# Pairing with an edge strand on a universal stress protein

An exposed β-strand poses an awkward chemical problem. Its backbone offers hydrogen bonds, but water already satisfies them, so a binder must also suit the surrounding side chains. On this universal stress protein from Actinomycetota, those include leucines, valines and charged arginines.

The target sequence: MAAQPKNIIVGFDGSQGAQRALHAAAHLIGYGSTLTVVSVDPNGVRTEPDVLAEARAWLLERLVTASYVRRAGDAANELVTVATELGADLLVVGRRSEDGEPAPGSVSAEVVRRAACNVLVVG

The starting minibinder, 92 residues long: MRREVRLVVEDRRGRRPRRVRVVVNDFRRLPGGRYYVLVSIYLEDYPNEITEIAFPILSREGRRVFRFEFSISDLLIIFEIDVERGEVRVRV

Predicted starting complex, target first:
């Protein structure tokens, strides 16, 4: 049998791409898996509404246990850092644009290039 | 009010003790045998990080105790939730 990811992190900023990433991460959960939803407030400022509440409501409705971590700073840097700190074996991110191809320099492109664990980019 | 449990956790591989504070923020019963439990975990050796866990529960046929494992890096926390008593037990 293919190994189930045991420690899954998903980046979530409330966008439609992030919602698709969240939904994909939820479908990958198997017995004994841990899911952590990470949001990153840009520029170190925590003035945005808490998008994690949206993710939490969606996952609770679907009976998915998850933890929620809110960080501040550069999204790609923080996602890679959290993945390392938590010992993730899969980092799930969405594409930035609904309309198509991953943009160079995007969060997903940076995460794929920099993460030490497997990365799933959800389109 | 919040209920608080404090644990000292030792990392066997790294031999670094960590102080973990667990707070039960919400314990709710919902229609249809559903419950949710919201728990905040504070990693005191990482003071800028707050982790919340939301446990959704569906209790069928009188099942009252639910066990959840939560793993972060080299830390494993076990939650045992008794929906009839409204209790959360936490251990490593």
């Amino acid at each position: 049998m293919a190994a189930q990811p045991k420690n899954i992190i998903v980046g979530f900023d409330g966008s439609q791409g992030a919602q698709r990433a969240l939904h994909a991460a939820a479908h990958l959960i198997g017995y004994g898996s841990t899911l952590t939803v990470v949001s990153v407030d840009p520029n170190g400022v925590r003035t945005e509404p808490d998008v994690l509440a949206e993710a939490r409501a969606w996952l609770l409705e679907r009976l998915v246990t998850a933890s929620y971590v809110r960080r501040a700073g550069d999204a790609a840097n923080e996602l890679v850092t959290v993945a390392t700190e938590l010992g993730a074996d899969l980092l799930v991110v969405g594409r930035r644009s609904e309309d198509g191809e991953p943009a160079p320099g995007s969060v997903s492109a940076e995460v794929v290039r920099r993460a030490a664990c497997n990365v799933l980019v959800v389109g | 009010m919040r209920r608080e449990v404090r644990l000292v956790v030792e990392d066997r591989r790294g031999r670094r003790p960590r102080r973990v504070r667990v707070v039960v923020n919400d314990f709710r019963r919902l229609p249809g045998g559903r419950y949710y439990v919201l728990v905040s975990i504070y990693l005191e050796d990482y003071p800028n990080e707050i982790t919340e866990i939301a446990f959704p529960i569906l209790s069928r046929e009188g099942r009252r105790v639910f066990r959840f494992e939560f793993s972060i890096s080299d830390l494993l926390i076990i939650f045992e939730i008794d929906v009839e008593r409204g209790e959360v037990r936490v251990r490593v």

Every complex here is a model, and every binding outcome a prediction drawn from it, with nothing measured. Each candidate is built from, and compared with, the incumbent, the best design so far.

## The paired strand and its flanks

Does E52A+P56L+L58F damage predicted binding? The binder's E52 forms a salt bridge with target R56 and a backbone hydrogen bond with Y68. Its P56 sits against target L60, L63, V64 and T65, and its L58 against L63.

Result: It does; predicted binding suffers, and no reliable complex emerges. Losing the salt bridge or crowding the target's loop could each be responsible.

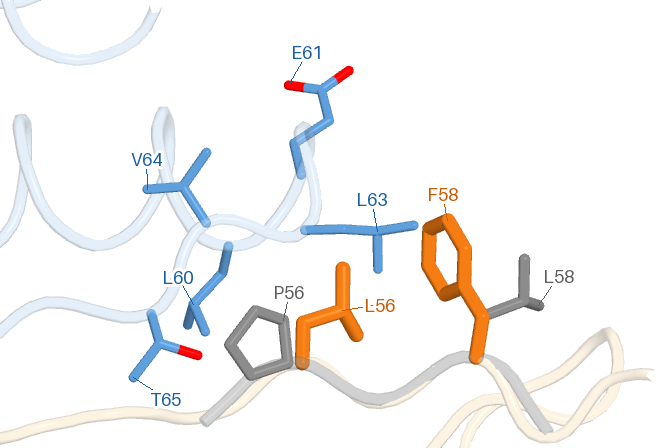
P56L and L58F laid onto the earlier pose near target L60, L63, V64 and T65, with old side chains gray, new ones orange and target residues blue. Throughout, dashed lines are the polar contacts of just the one model drawn; a bond that most other predictions lack is treated as absent in the text.

Would R34I+Y46R+P56V be a gain or a loss for predicted binding? Binder R34 and Y46 have no consistent contacts, while P56 rests on the target's L60 to T65 stretch.

Result: A large predicted gain, making this the incumbent. I34 meets target L63, and R46 grazes E85. V56 keeps L60, L63 and V64 and forms a backbone hydrogen bond to T65, although binder A54 loses its hold on L60 and F55 loosens from T65. Valine has the backbone NH that proline lacks, and isoleucine suits a leucine neighbor. Both plausibly help, but neither is tested alone.

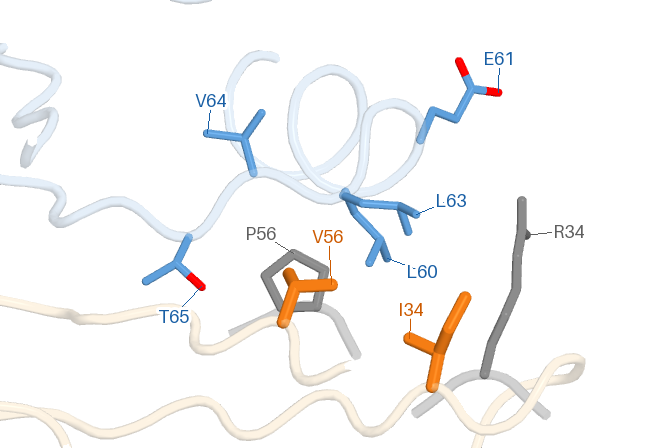
P56V and R34I beside target L60, L63, V64 and T65.

What is the expected affinity change for I34K+E49L+L58N? Binder I34 touches target L63, and E49 forms a salt bridge with target R71. L58 now has no steady partner.

Result: A large expected decrease, with no dependable pose. A hydrophobic contact and a charge pair are probably sacrificed together, and their costs cannot be separated.

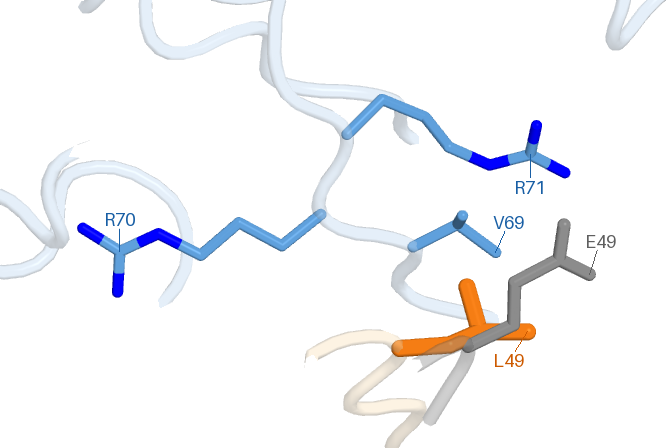
E49L near target V69, R70 and R71.

Is predicted binding lost with Y36W+A54M+L58V? Binder Y36 leans on target L60, and L58 remains unengaged. A54 lies against target R56, its backbone hydrogen-bonded to A66.

Result: Yes, predicted binding declines sharply, and the model cannot settle on a complex. Two larger side chains near the target's helix may be more than the space allows.

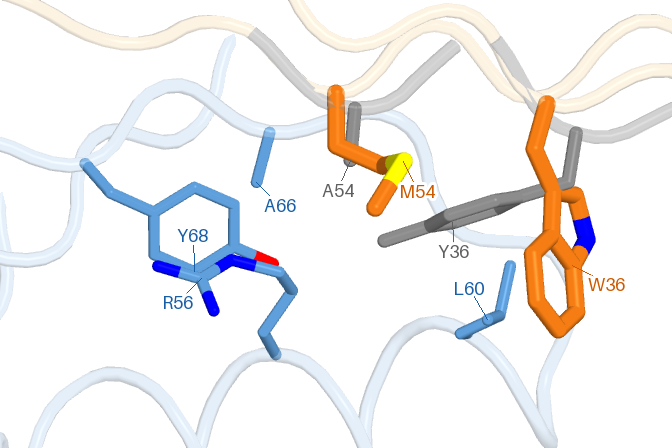
A54M and Y36W among target R56, L60, A66 and Y68.

Does I53Y harm modeled binding? The binder's I53 only brushes target A66 and S67.

Result: It doesn't; modeled binding is about level, and the incumbent stays. Y53 rests on S67. Elsewhere, binder L38 meets target R56, and N48 touches and hydrogen-bonds to target A72. The position appears to have room for a ring, though the added contacts bring no clear benefit.

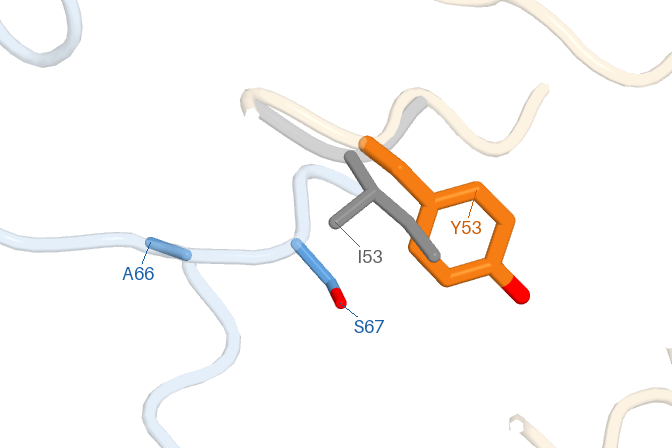
I53Y next to target A66 and S67.

Would A54V help or hurt predicted binding? Binder A54 tucks its methyl group against target R56 while pairing with the backbone of A66.

Result: It hurts the prediction badly, leaving no trustworthy pose. Valine normally favors strands, so the likely problem is space: a branched side chain could hold the two backbones apart.

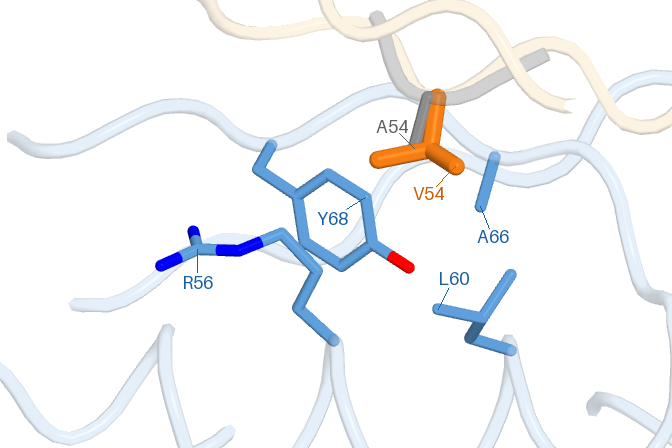
A54V amid target R56, L60, A66 and Y68.

How is affinity expected to change with Y36R+R46Q+F70Y? On the binder, Y36 contacts target L60, R46 grazes E85, and F70 lies against S67.

Result: It is expected to fall steeply, and the binder finds no convincing placement. Arginine at 36 would replace a ring with a positive charge near target L60 and R56. That is a plausible cause, though the other substitutions may contribute.

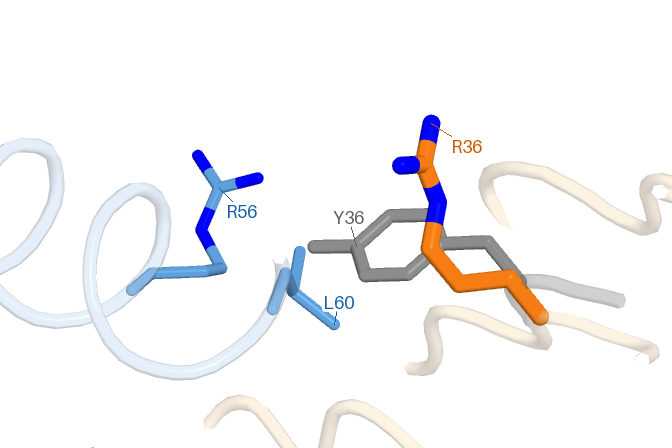
Y36R near target R56 and L60.

Is modeled binding lost with V56K? Binder V56 nestles among target L60, L63 and V64, with a backbone hydrogen bond to T65.

Result: Yes, modeled binding drops heavily, and no credible complex forms. Lysine could still make the backbone bond, so the side chain is the likely trouble: it is long and charged in a compact, oily spot.

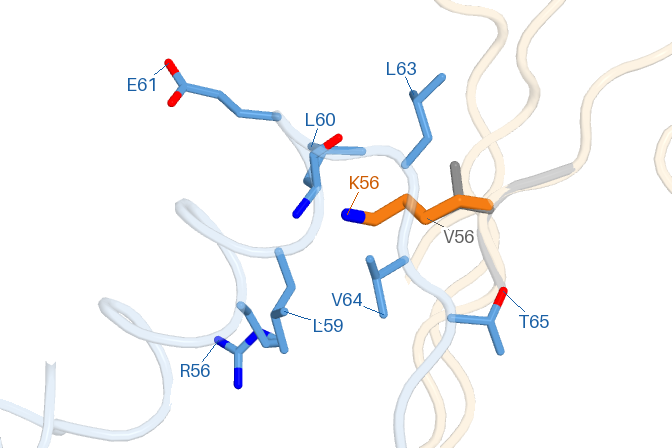
V56K laid onto the earlier pose beside target L60, L63, V64 and T65.

Does L30A+T51K+I53D weaken predicted binding? Binder L30 lightly touches target L60, T51 sits on V69, and I53 brushes A66 and S67.

Result: It does, severely, and the predicted pose becomes unreliable. Threonine and isoleucine both favor strands, whereas aspartate does so poorly. The pairing strand may be destabilized, but no single substitution can be blamed.

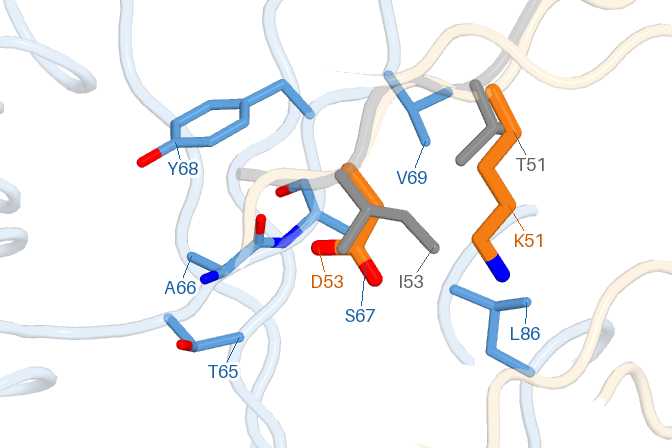
T51K and I53D laid onto the earlier pose along target A66, S67, Y68 and V69.

Would F55N be a gain or a loss in the model? The binder's F55 makes only glancing contact with target T65.

Result: A large predicted loss, with no well-defined complex. So faint a contact does not explain it. Phenylalanine may instead support the binder's own sheet.

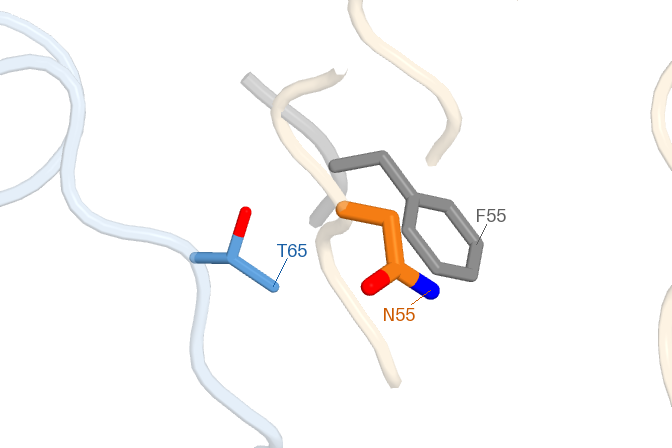
F55N beside target T65.

What affinity change is expected for E52A+A54G+L58F? Binder E52 and A54 both contact target R56 and pair with the backbone at Y68 and A66, respectively. L58 has no regular contact.

Result: A large expected decrease, without a reliable pose. The candidate removes two side chains that meet R56, and glycine may also loosen the strand.

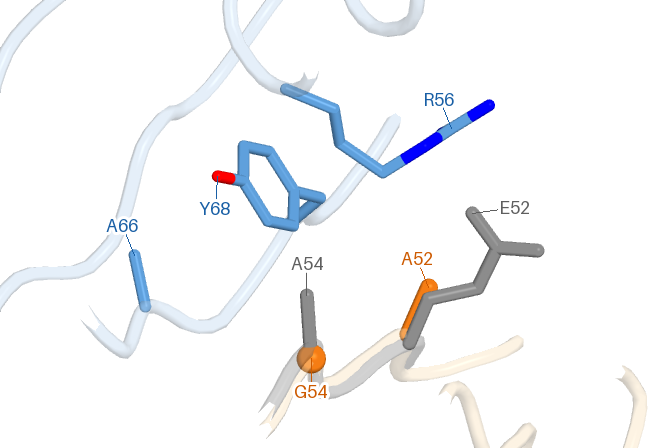
A54G and E52A laid onto the earlier pose near target R56, A66 and Y68.

## The neighboring strand and the charged contacts

Is predicted binding lost with F70R? Binder F70, on the strand next to the pairing strand, lies against target S67.

Result: No, predicted binding is gained, and this becomes the incumbent. The binder's new R70 only skims target T65 and S67. Arginine may suit these polar neighbors, though tyrosine's earlier appearance in a group settles nothing about polarity. Binder L38 reaches target R56 and N48 reaches A72, but those contacts also accompanied I53Y without a gain, so the cause remains uncertain.

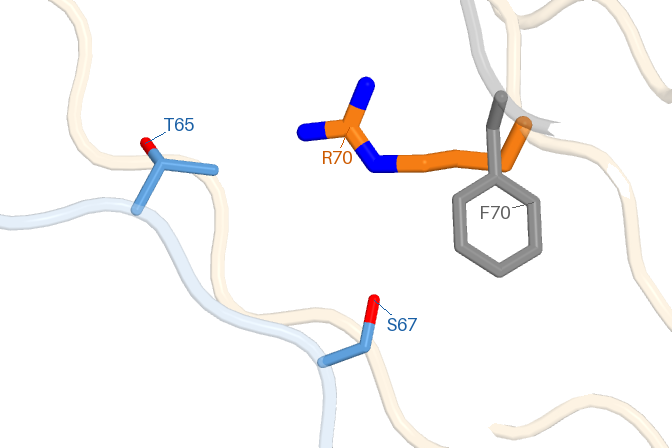
F70R near target T65 and S67.

Does S71R+I72V damage modeled binding? Neither S71 nor I72 of the binder holds a steady contact in the incumbent.

Result: It doesn't; modeled binding improves, and both substitutions carry forward. Binder R71 lies against target L86, which V72 also grazes. Binder I53, A54 and R70 settle against target S67, R56 and T34, respectively, while the recent L38 and N48 contacts fade. Arginine's long hydrocarbon stem can cover a leucine, which may help, though the pair shares the credit.

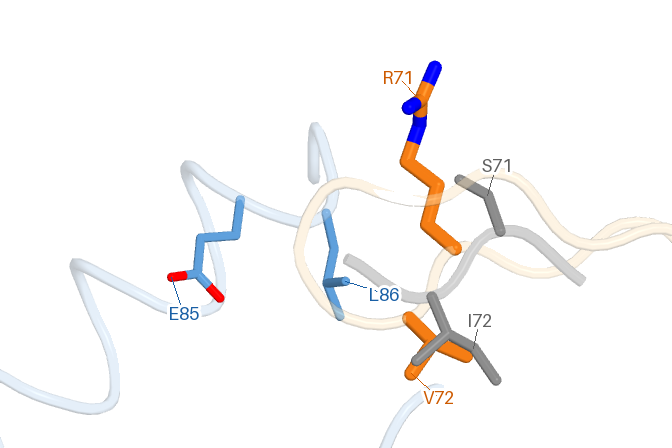
S71R and I72V near target E85 and L86.

Would E52K+S73A be a gain or a loss for predicted binding? Binder E52 holds its salt bridge to target R56 and its backbone bond to Y68. S73 brushes target E85 and L86.

Result: A large predicted loss, with no believable pose. Lysine would turn attraction to R56 into repulsion. Every candidate that replaces E52 fares worse, which suggests the acid matters, although none changes it alone.

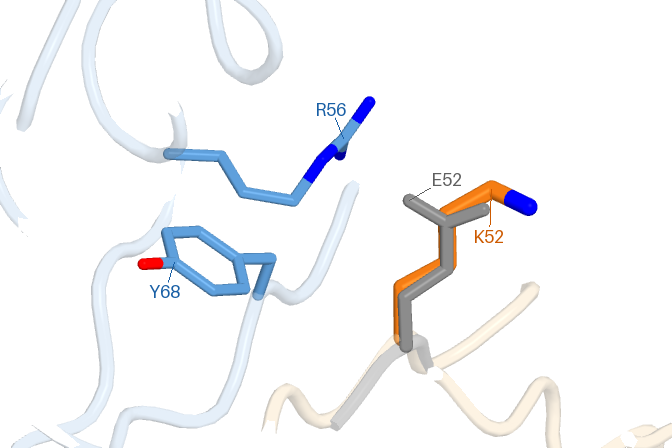
E52K laid onto the earlier pose beside target R56 and Y68.

What is the expected affinity change for L38F+R46Q+F55H? Binder L38 just reaches target R56, and F55 just reaches T65. Binder R46 now forms a salt bridge with target E85, while sitting near the like charge of target R71.

Result: An expected decrease. F38 presses against R56, and H55 touches and hydrogen-bonds to T65, but Q46 has no lasting partner. Binder I53, V56 and R70 also lose their packing against target S67, V64 and T34, respectively. The new contacts apparently fail to repay these losses, and replacing F55 may carry its own cost.

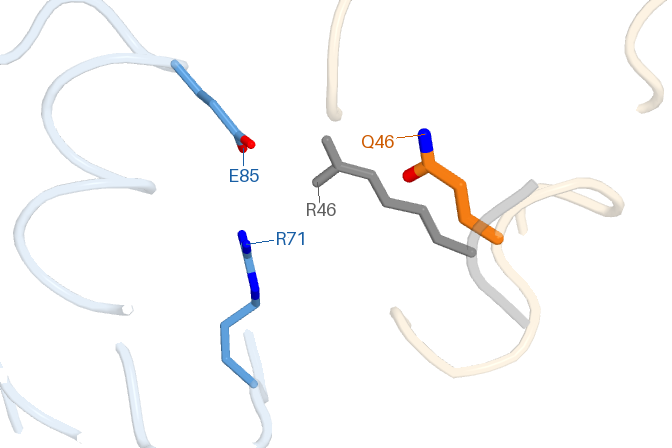
R46Q near target R71 and E85.

Is predicted binding lost with I50M? Binder I50 lightly touches target Y68, V69 and R70.

Result: No, predicted binding is roughly preserved, and the incumbent stays. M50 makes the same faint contacts, suggesting that either hydrophobic side chain serves here.

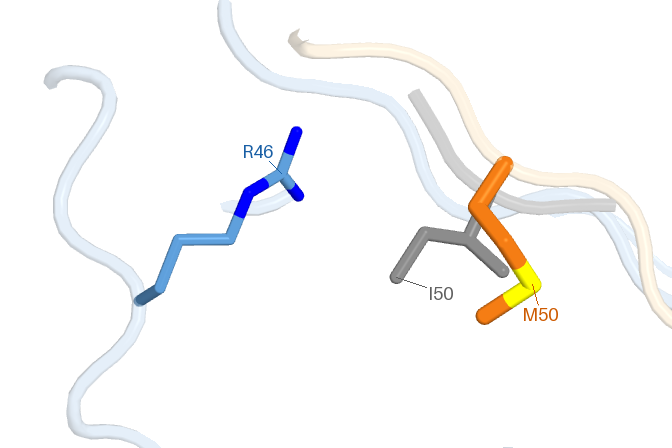
I50M with the target's R46.

## What this target wants

The best design carries R34I+Y46R+P56V+F70R+S71R+I72V. It is predicted to bind far better than the start, through a confidently modeled interface.

Its sequence: MRREVRLVVEDRRGRRPRRVRVVVNDFRRLPGGIYYVLVSIYLEDRPNEITEIAFVILSREGRRVFRFERRVSDLLIIFEIDVERGEVRVRV

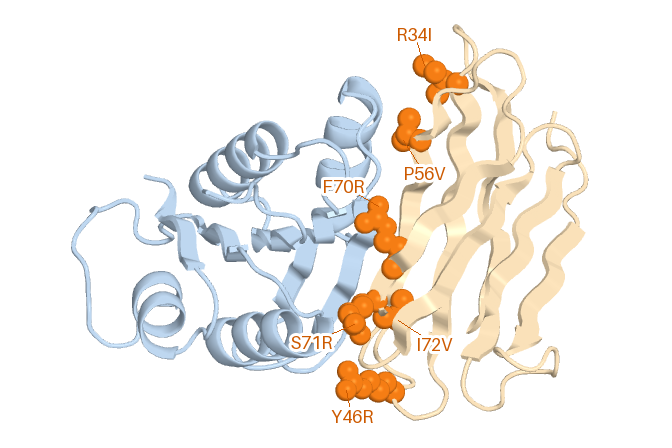
The whole final complex, with the target pale blue, the binder pale orange and side chains that differ from the start as orange spheres.

The predictions favor a binder strand anchored by backbone hydrogen bonds from positions 52, 54 and 56 to target Y68, A66 and T65. Along it, they favor an acid at 52 for target R56, a small alanine at 54, and a compact hydrophobic residue such as valine at 56. Binder I34 and Y36 cover target L63 and L60, while T51 and I53 lie over V69 and S67.

At the margins, the favored design pairs binder E49 with target R71 and binder R46 with target E85, and lays its arginines at 70 and 71 against target T34 and L86. Of these four, only the arginine at 70 is tested alone.

The clearest things to avoid, by these predictions, are added bulk at binder position 54, lysine at 56 and asparagine in place of F55. Removing or reversing the charge at 52 also looks costly, on evidence from combined substitutions. Tyrosine at 53 and methionine at 50 are tolerated, with no clear predicted gain.